# Side-chain replacements in a nanobody against an acetyltransferase

The target is an acetyltransferase family protein from Bacillaceae.

Target sequence: MLTDSFVSKDVRLDTWIRNLSNAYEHHILGLVSTTLIMHGGKLIGFYAARVGNLEVEEDEKKQLKGEAYIPSVEILYFVMHKDYEGQGIGSMTMMDLIADLIEANAYMAIRYLFCWSVDVPKTLHFYRNRGFDMMDTQQDGLRLMRFAIPDTRDIQLISEYNDDLLI

Starting nanobody, numbered sequentially along the chain: EVQLVESGGGLVQPGGSLRLSCAASGFTFSRFAMAWFRQAPGKEREFVAESFPAGGIHYGASVVGRFTMSRDDSKNTVYLQMNSLRAEDTAVYYCAALFHQFGDAELAYWGQGTLVTVSS

All structures and binding outcomes described here are computed predictions, not measurements.

1. Given G26L+L98E, the variant is expected to bind better than the starting design. In the binder's CDR1, L26 rests against target D140, which glycine only grazed. In CDR3, E98 forms a salt bridge with target R12, where leucine had no lasting partner. The pose shifts, and binder R31 loses its salt bridge to D140. Either the added packing or the new charge pair could explain the gain. This variant becomes the template, the best design so far, on which further replacements are made.

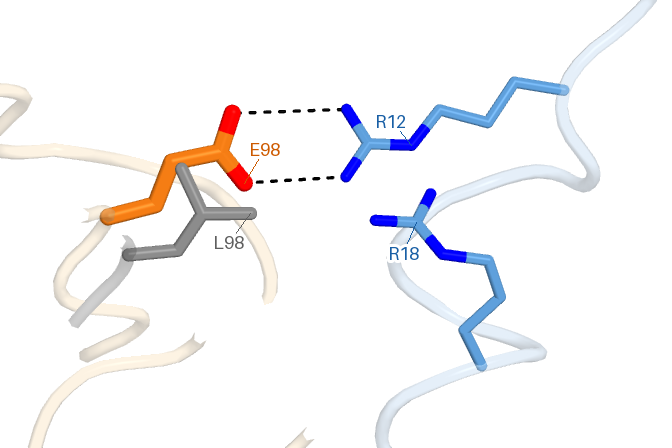
L98E beside target R12 and R18, with the old side chain gray, the new one orange and target residues blue. Dashes in these pictures mark polar contacts in a single prediction; a bond that most other predictions lack is treated as absent in the text.

2. The E50F+E106T variant's predicted affinity decreases relative to the template. Binder E50, in CDR2, forms salt bridges with target R12 and R18. Phenylalanine has no charge to offer these arginines and finds no stable contact as the pose shifts. CDR3 position 106 only brushes target V118 with either side chain, so the lost salt bridges are the likelier cause. The template is kept.

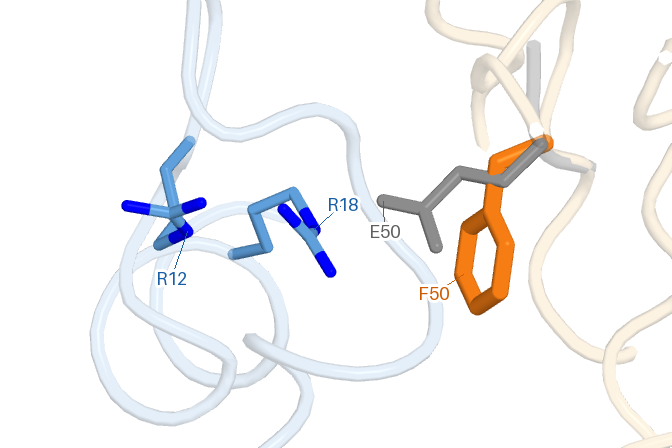
E50F with target R12 and R18.

3. F99H+H100G in CDR3 likely makes a poorer binder than the template. Binder F99 lies against target W116, V118 and L142, a hydrophobic patch. Histidine keeps the latter two contacts but trades packing on W116 for a hydrogen bond to its backbone. Glycine at binder position 100 gives up the hydrogen bond and packing with target N19, and binder Q101 loses hydrogen bonds to target S117 and V118. These polar losses may outweigh the new bond, and neither replacement is retained.

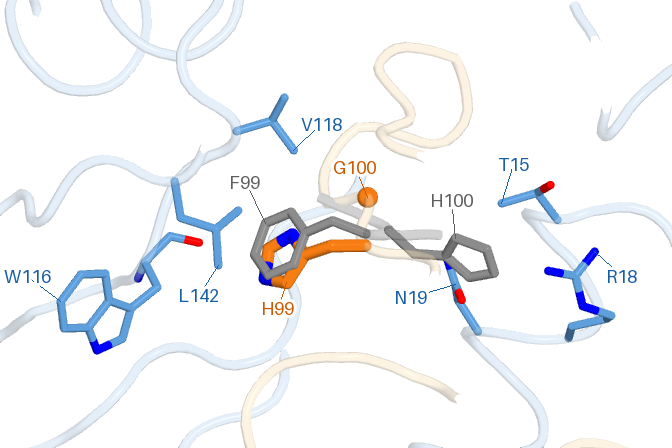
F99H+H100G with target N19, W116, V118 and L142.

4. For F99E+E106Q, the prediction is essentially no change in binding. Binder E99 keeps only target V118 from the hydrophobic patch, while Q106 skims target V120. The pose shifts: binder E50 loses its salt bridge to target R18, and binder F52 moves from target R18 and N19 to L13 and W16. A carboxylate ordinarily suits a nonpolar patch poorly, so the new packing elsewhere may be compensating. The template stays.

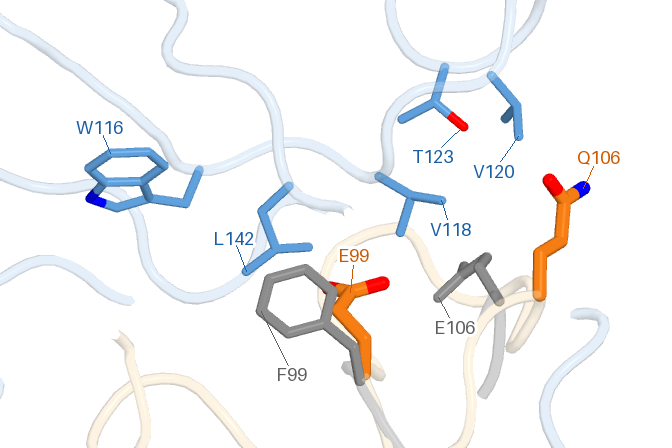
F99E+E106Q with target W116, V118, V120 and L142.

5. Given L107I+Y109K in CDR3, the variant is expected to fall short of the template. Binder L107 fits against target V118, G141 and L142, whereas isoleucine, which branches nearer the backbone, misses L142. Binder Y109 packs against target D140 and hydrogen-bonds to its backbone. Lysine hardly reaches that residue despite its complementary charge. The pose also moves, either loss could contribute, and both replacements are dropped.

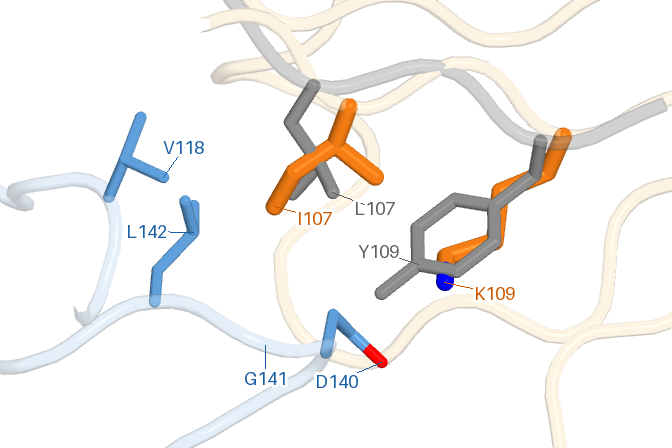
L107I+Y109K with target V118, D140, G141 and L142.

6. The L26A+L107I+Y109P variant's predicted affinity falls far below the template's. No reliable pose emerges, so its contacts cannot be described. In the template, binder L26 and Y109 both touch target D140, and binder L107 covers target V118, G141 and L142. Alanine shortens one side chain, while proline removes an aromatic ring and constrains the backbone. Disturbing several contacts with one target loop plausibly explains the large loss. The template is unchanged.

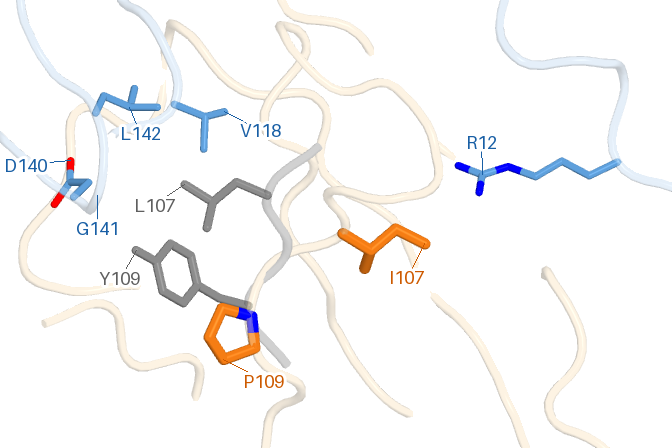
L107I+Y109P laid onto the earlier design's pose, with target V118, D140, G141 and L142.

7. F32Y+L107I likely makes a much poorer binder than the template. In CDR1, binder F32 contacts target D140 and L142. Tyrosine keeps L142 but exchanges the D140 packing for a hydrogen bond to its backbone. Binder I107 again misses L142, and the pose shifts. These modest contact changes do not explain so large a drop. The variant is set aside.

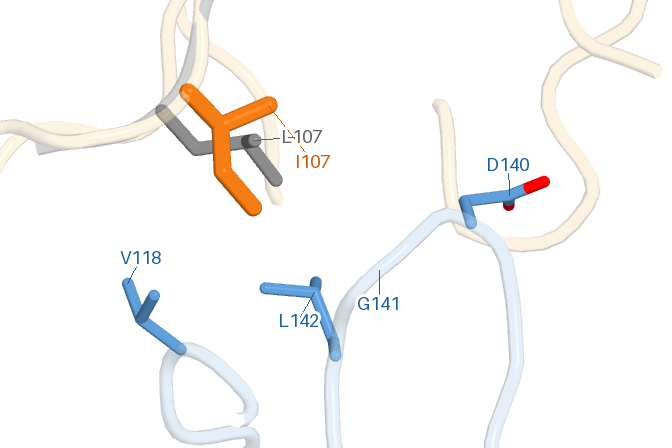
L107I with target V118, D140, G141 and L142.

8. For T28M+E98Q, the prediction is better binding. In CDR1, methionine gives up threonine's side-chain hydrogen bond to target D140, keeps the backbone one, and reaches target W116, Q139 and L142. Binder R31 leaves W116, and the neutral Q98 loses the salt bridge to target R12. Methionine's long, flexible, nonpolar side chain suits the hydrophobic patch and may more than repay those losses, although it is not tested alone. This variant becomes the template.

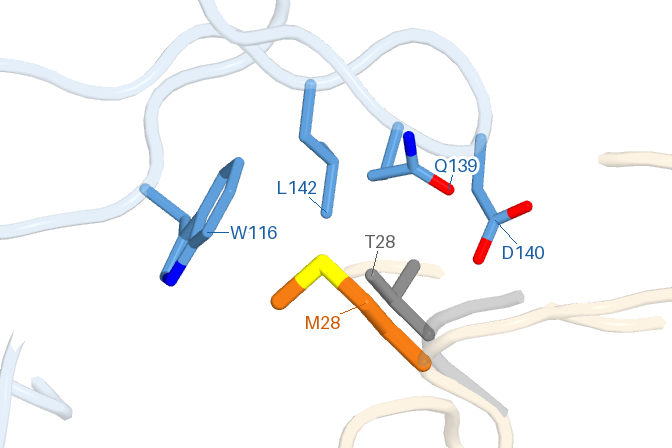
T28M with target W116, Q139, D140 and L142.

9. Given A54L+H100P, the variant is expected to bind less well than the new template. In CDR2, leucine preserves alanine's packing against target H26 and adds a backbone hydrogen bond to it. In CDR3, proline touches target N19 and Y77 but cannot reproduce histidine's hydrogen bond to N19. The pose shifts, and binder Q101 loses its bond to target S117. The weakened polar contacts of CDR3 are a plausible cause, and the template is kept.

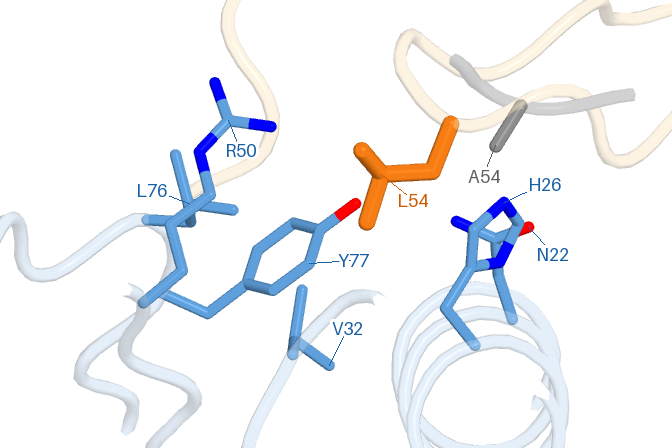
A54L with target N22, H26, V32, L76 and Y77.

10. The A54G+A108G variant's modelled affinity decreases. Without its methyl group, binder position 54 scarcely meets target H26. CDR3 position 108 loses only a glancing contact with target M1. The lost packing may matter, as may the extra flexibility that glycine gives each loop, which makes a bound conformation costlier to adopt. Both alanines stay.

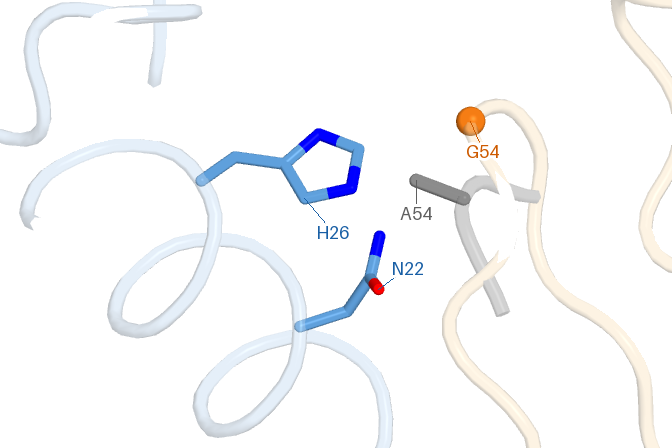
A54G with target N22 and H26.

11. F52V+F102L likely gives a weaker binder than the template. In CDR2, binder F52 spans target R18, N19 and N22 along a helix, but valine reaches only R18. In CDR3, leucine at 102 keeps target F126 and Y127 while exchanging T123 for F78. The pose shifts, and binder Q101 parts from target S117. Broad aromatic rings seem to cover these helical surfaces better than smaller aliphatic groups, though the two effects cannot be separated. Both phenylalanines remain.

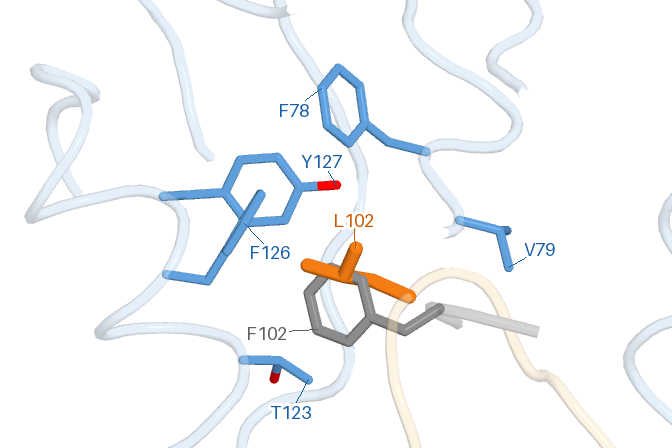
F102L with target F78, T123, F126 and Y127.

12. For F27E+F32L in CDR1, worse binding is predicted. Binder E27 retains the packing against target Q139 and the backbone hydrogen bond to target D140, so neither contact appears to need the ring. Binder L32, however, loses hold of target D140 and L142. As the pose moves, binder V2 leaves D140 and binder H100 loses its bond to target N19. The contacts point more toward position 32 than 27. Neither replacement is carried forward.

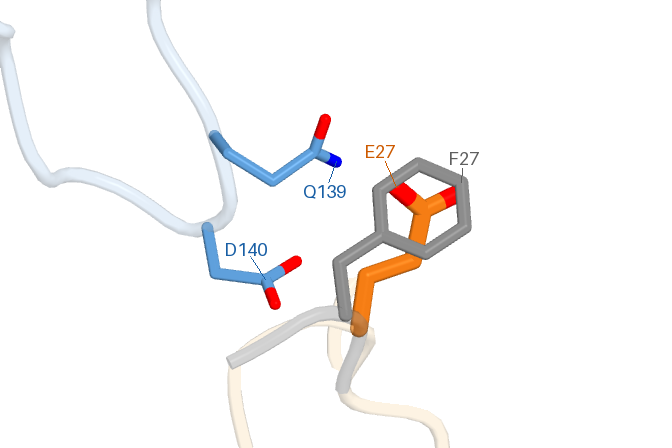
F27E with target Q139 and D140.

13. Given E50Y+Q98V+L107Y, the variant is expected to fall far short of the template, and it cannot be placed on the target with confidence. Tyrosine at binder position 50 removes the charge that paired with target R18. At 107, it may be too bulky for leucine's place against target V118 and G141. Binder Q98 has no stable contact to lose, which makes the other two replacements likelier causes. The template stands.

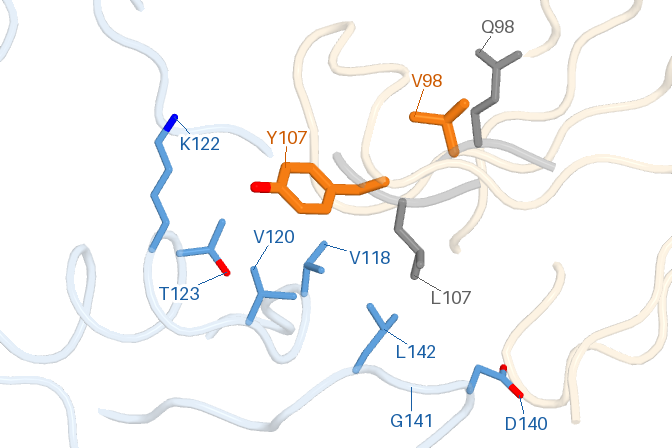
L107Y+Q98V with target V118, D140, G141 and L142.

14. The G56N+G103E variant's computed affinity decreases. Binder position 56, in CDR2, remains at the fringe of target E25. In CDR3, G103 sits lightly against target T15, W16, N19 and V79. In the shifted pose, glutamate instead meets target K82 and lies near the like charge of E85. Binder H100 loses target N19, although binder D104 gains a salt bridge to target K122. Repulsion and displacement of the loop may both count, and the glycines are retained.

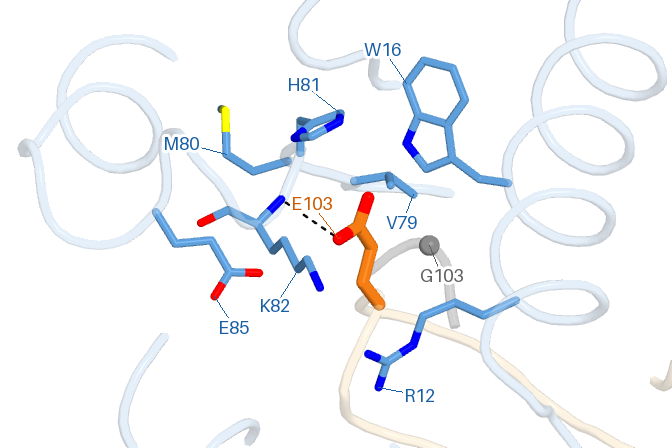
G103E with the old binder laid onto the new pose, showing target W16, V79, K82 and E85.

15. L26G+A54L likely makes a far poorer binder than the template. Binder L54 now nestles among target W16, V32, L76 and Y77, a seemingly good setting for leucine. But the pose shifts and CDR1 loosens: G26 only grazes target D140, binder F27 loses its backbone bond to that residue, and binder F32 no longer packs against it. New hydrophobic contact in one loop apparently fails to offset disruption of another. The variant is discarded.

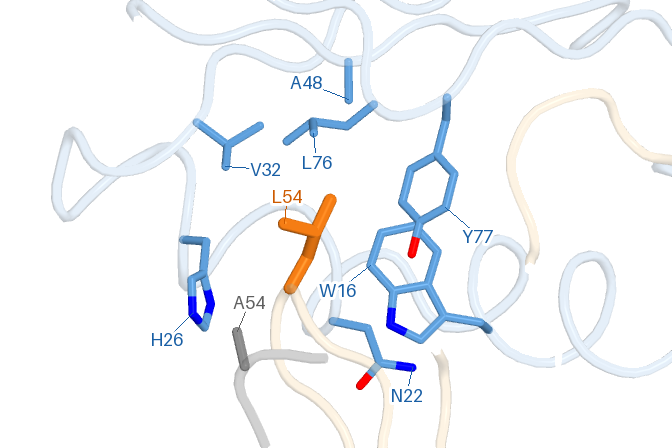
A54L with target W16, H26, V32, L76 and Y77.

16. For R31Q+F99W+G103F, the prediction is much worse binding. In CDR1, glutamine relieves the proximity of binder R31 to the like-charged target R50 but sacrifices a salt bridge with target E74. Binder W99 packs against target W116 and bonds to its backbone while leaving V118, and binder F103 meets target F126. The pose shifts, and binder Q101 loses its hydrogen bonds to target S117 and V118. The added bulk may push CDR3 out of place. The template is kept.

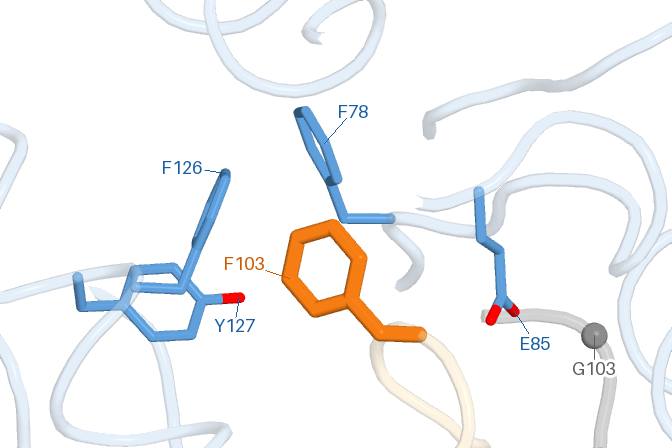
G103F with the old binder laid onto the new pose, showing target F78, E85, F126 and Y127.

17. Given F102Y+L107F+Y109F, the variant is expected to bind far less well than the template. Binder Y102 keeps target F126 but loses T123 and Y127. Binder F107 leaves target V118 and G141 for R12, and F109, lacking a hydroxyl, loses the bond to the target's D140 backbone. In the altered pose, binder E50 and F52 both lose target R18. Replacements that look conservative one by one seem together to upset the fit of CDR3, and none is retained.

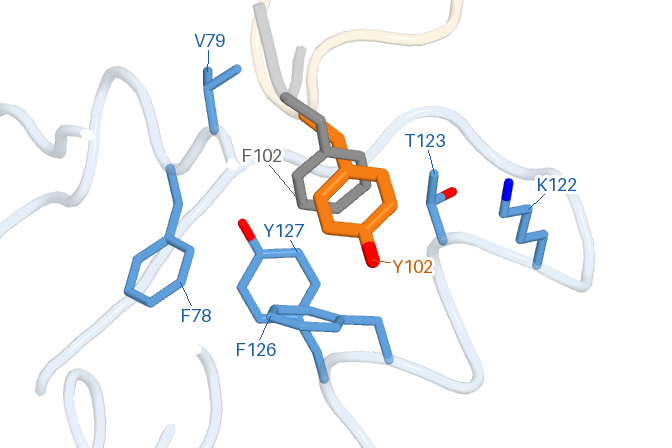
F102Y with target F78, T123, F126 and Y127.

18. The Q98E+F99Y+D104M variant's predicted affinity increases over the template's. Binder E98 forms salt bridges with target R12 and R18. Binder Y99 keeps target V118 and L142, adding packing against W116 and a hydrogen bond to its backbone. Methionine at 104 makes little contact but removes a negative charge near target D4. Backbone hydrogen bonds also appear from binder A54, Q101 and G103 to target N22, F78 and N19, respectively. Better charge matching and fuller packing may both contribute, and all three replacements are carried forward.

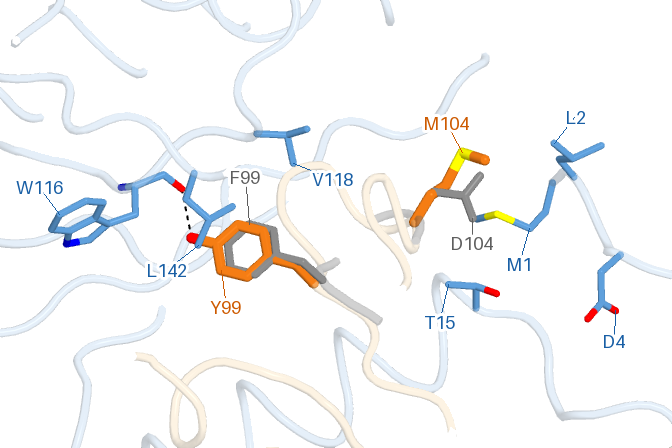
F99Y+D104M with target D4, T15, W116, V118 and L142.

Variant 18 is the best design overall. It differs from the start by G26L+T28M+L98E+F99Y+D104M and is predicted to bind far better, with a confidently modelled interface.

Final sequence: EVQLVESGGGLVQPGGSLRLSCAASLFMFSRFAMAWFRQAPGKEREFVAESFPAGGIHYGASVVGRFTMSRDDSKNTVYLQMNSLRAEDTAVYYCAAEYHQFGMAELAYWGQGTLVTVSS

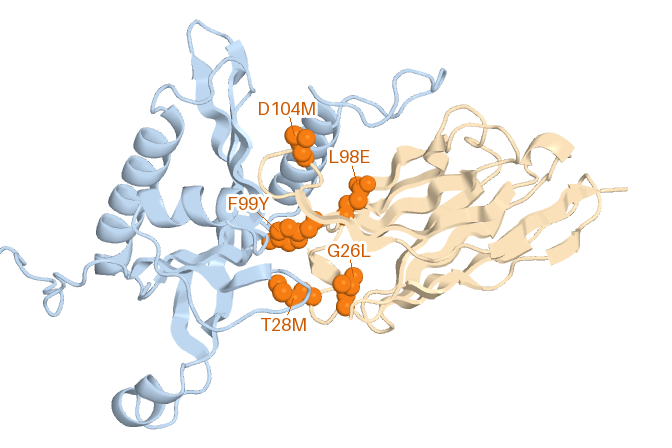
The final complex, with the target pale blue, the binder pale orange and the side chains that differ from the start shown as orange spheres.

The predictions favor a binder that surrounds the target's Q139–G141 loop and covers the neighboring W116, V118 and L142 patch. Binder L26, M28, F32 and L107 supply nonpolar packing, while Y109 and the backbones of F27 and M28 hydrogen-bond to target D140. Tyrosine at binder position 99 combines packing with a bond to the target's W116 backbone. That bond alone is no guarantee, since histidine and tryptophan also make it in variants predicted to be poorer.

Opposite target R12 and R18, the predictions favor glutamate at binder position 50 and, less certainly, at 98, where one improved variant does without it. They also favor an uncharged residue at 104, near target D4. Phenylalanines at binder positions 52 and 102 cover the target's helices, binder H100 bonds to target N19, and binder Q101 bonds to target F78, S117 and V118.

The predictions disfavor variants that remove the charge at binder position 50, shrink the rings at 32, 52 or 102, enlarge G103, or replace A54, H100, L107 or Y109. Because every variant combines replacements, these preferences are inferences, and a new contact is best judged alongside whatever the rest of the interface loses.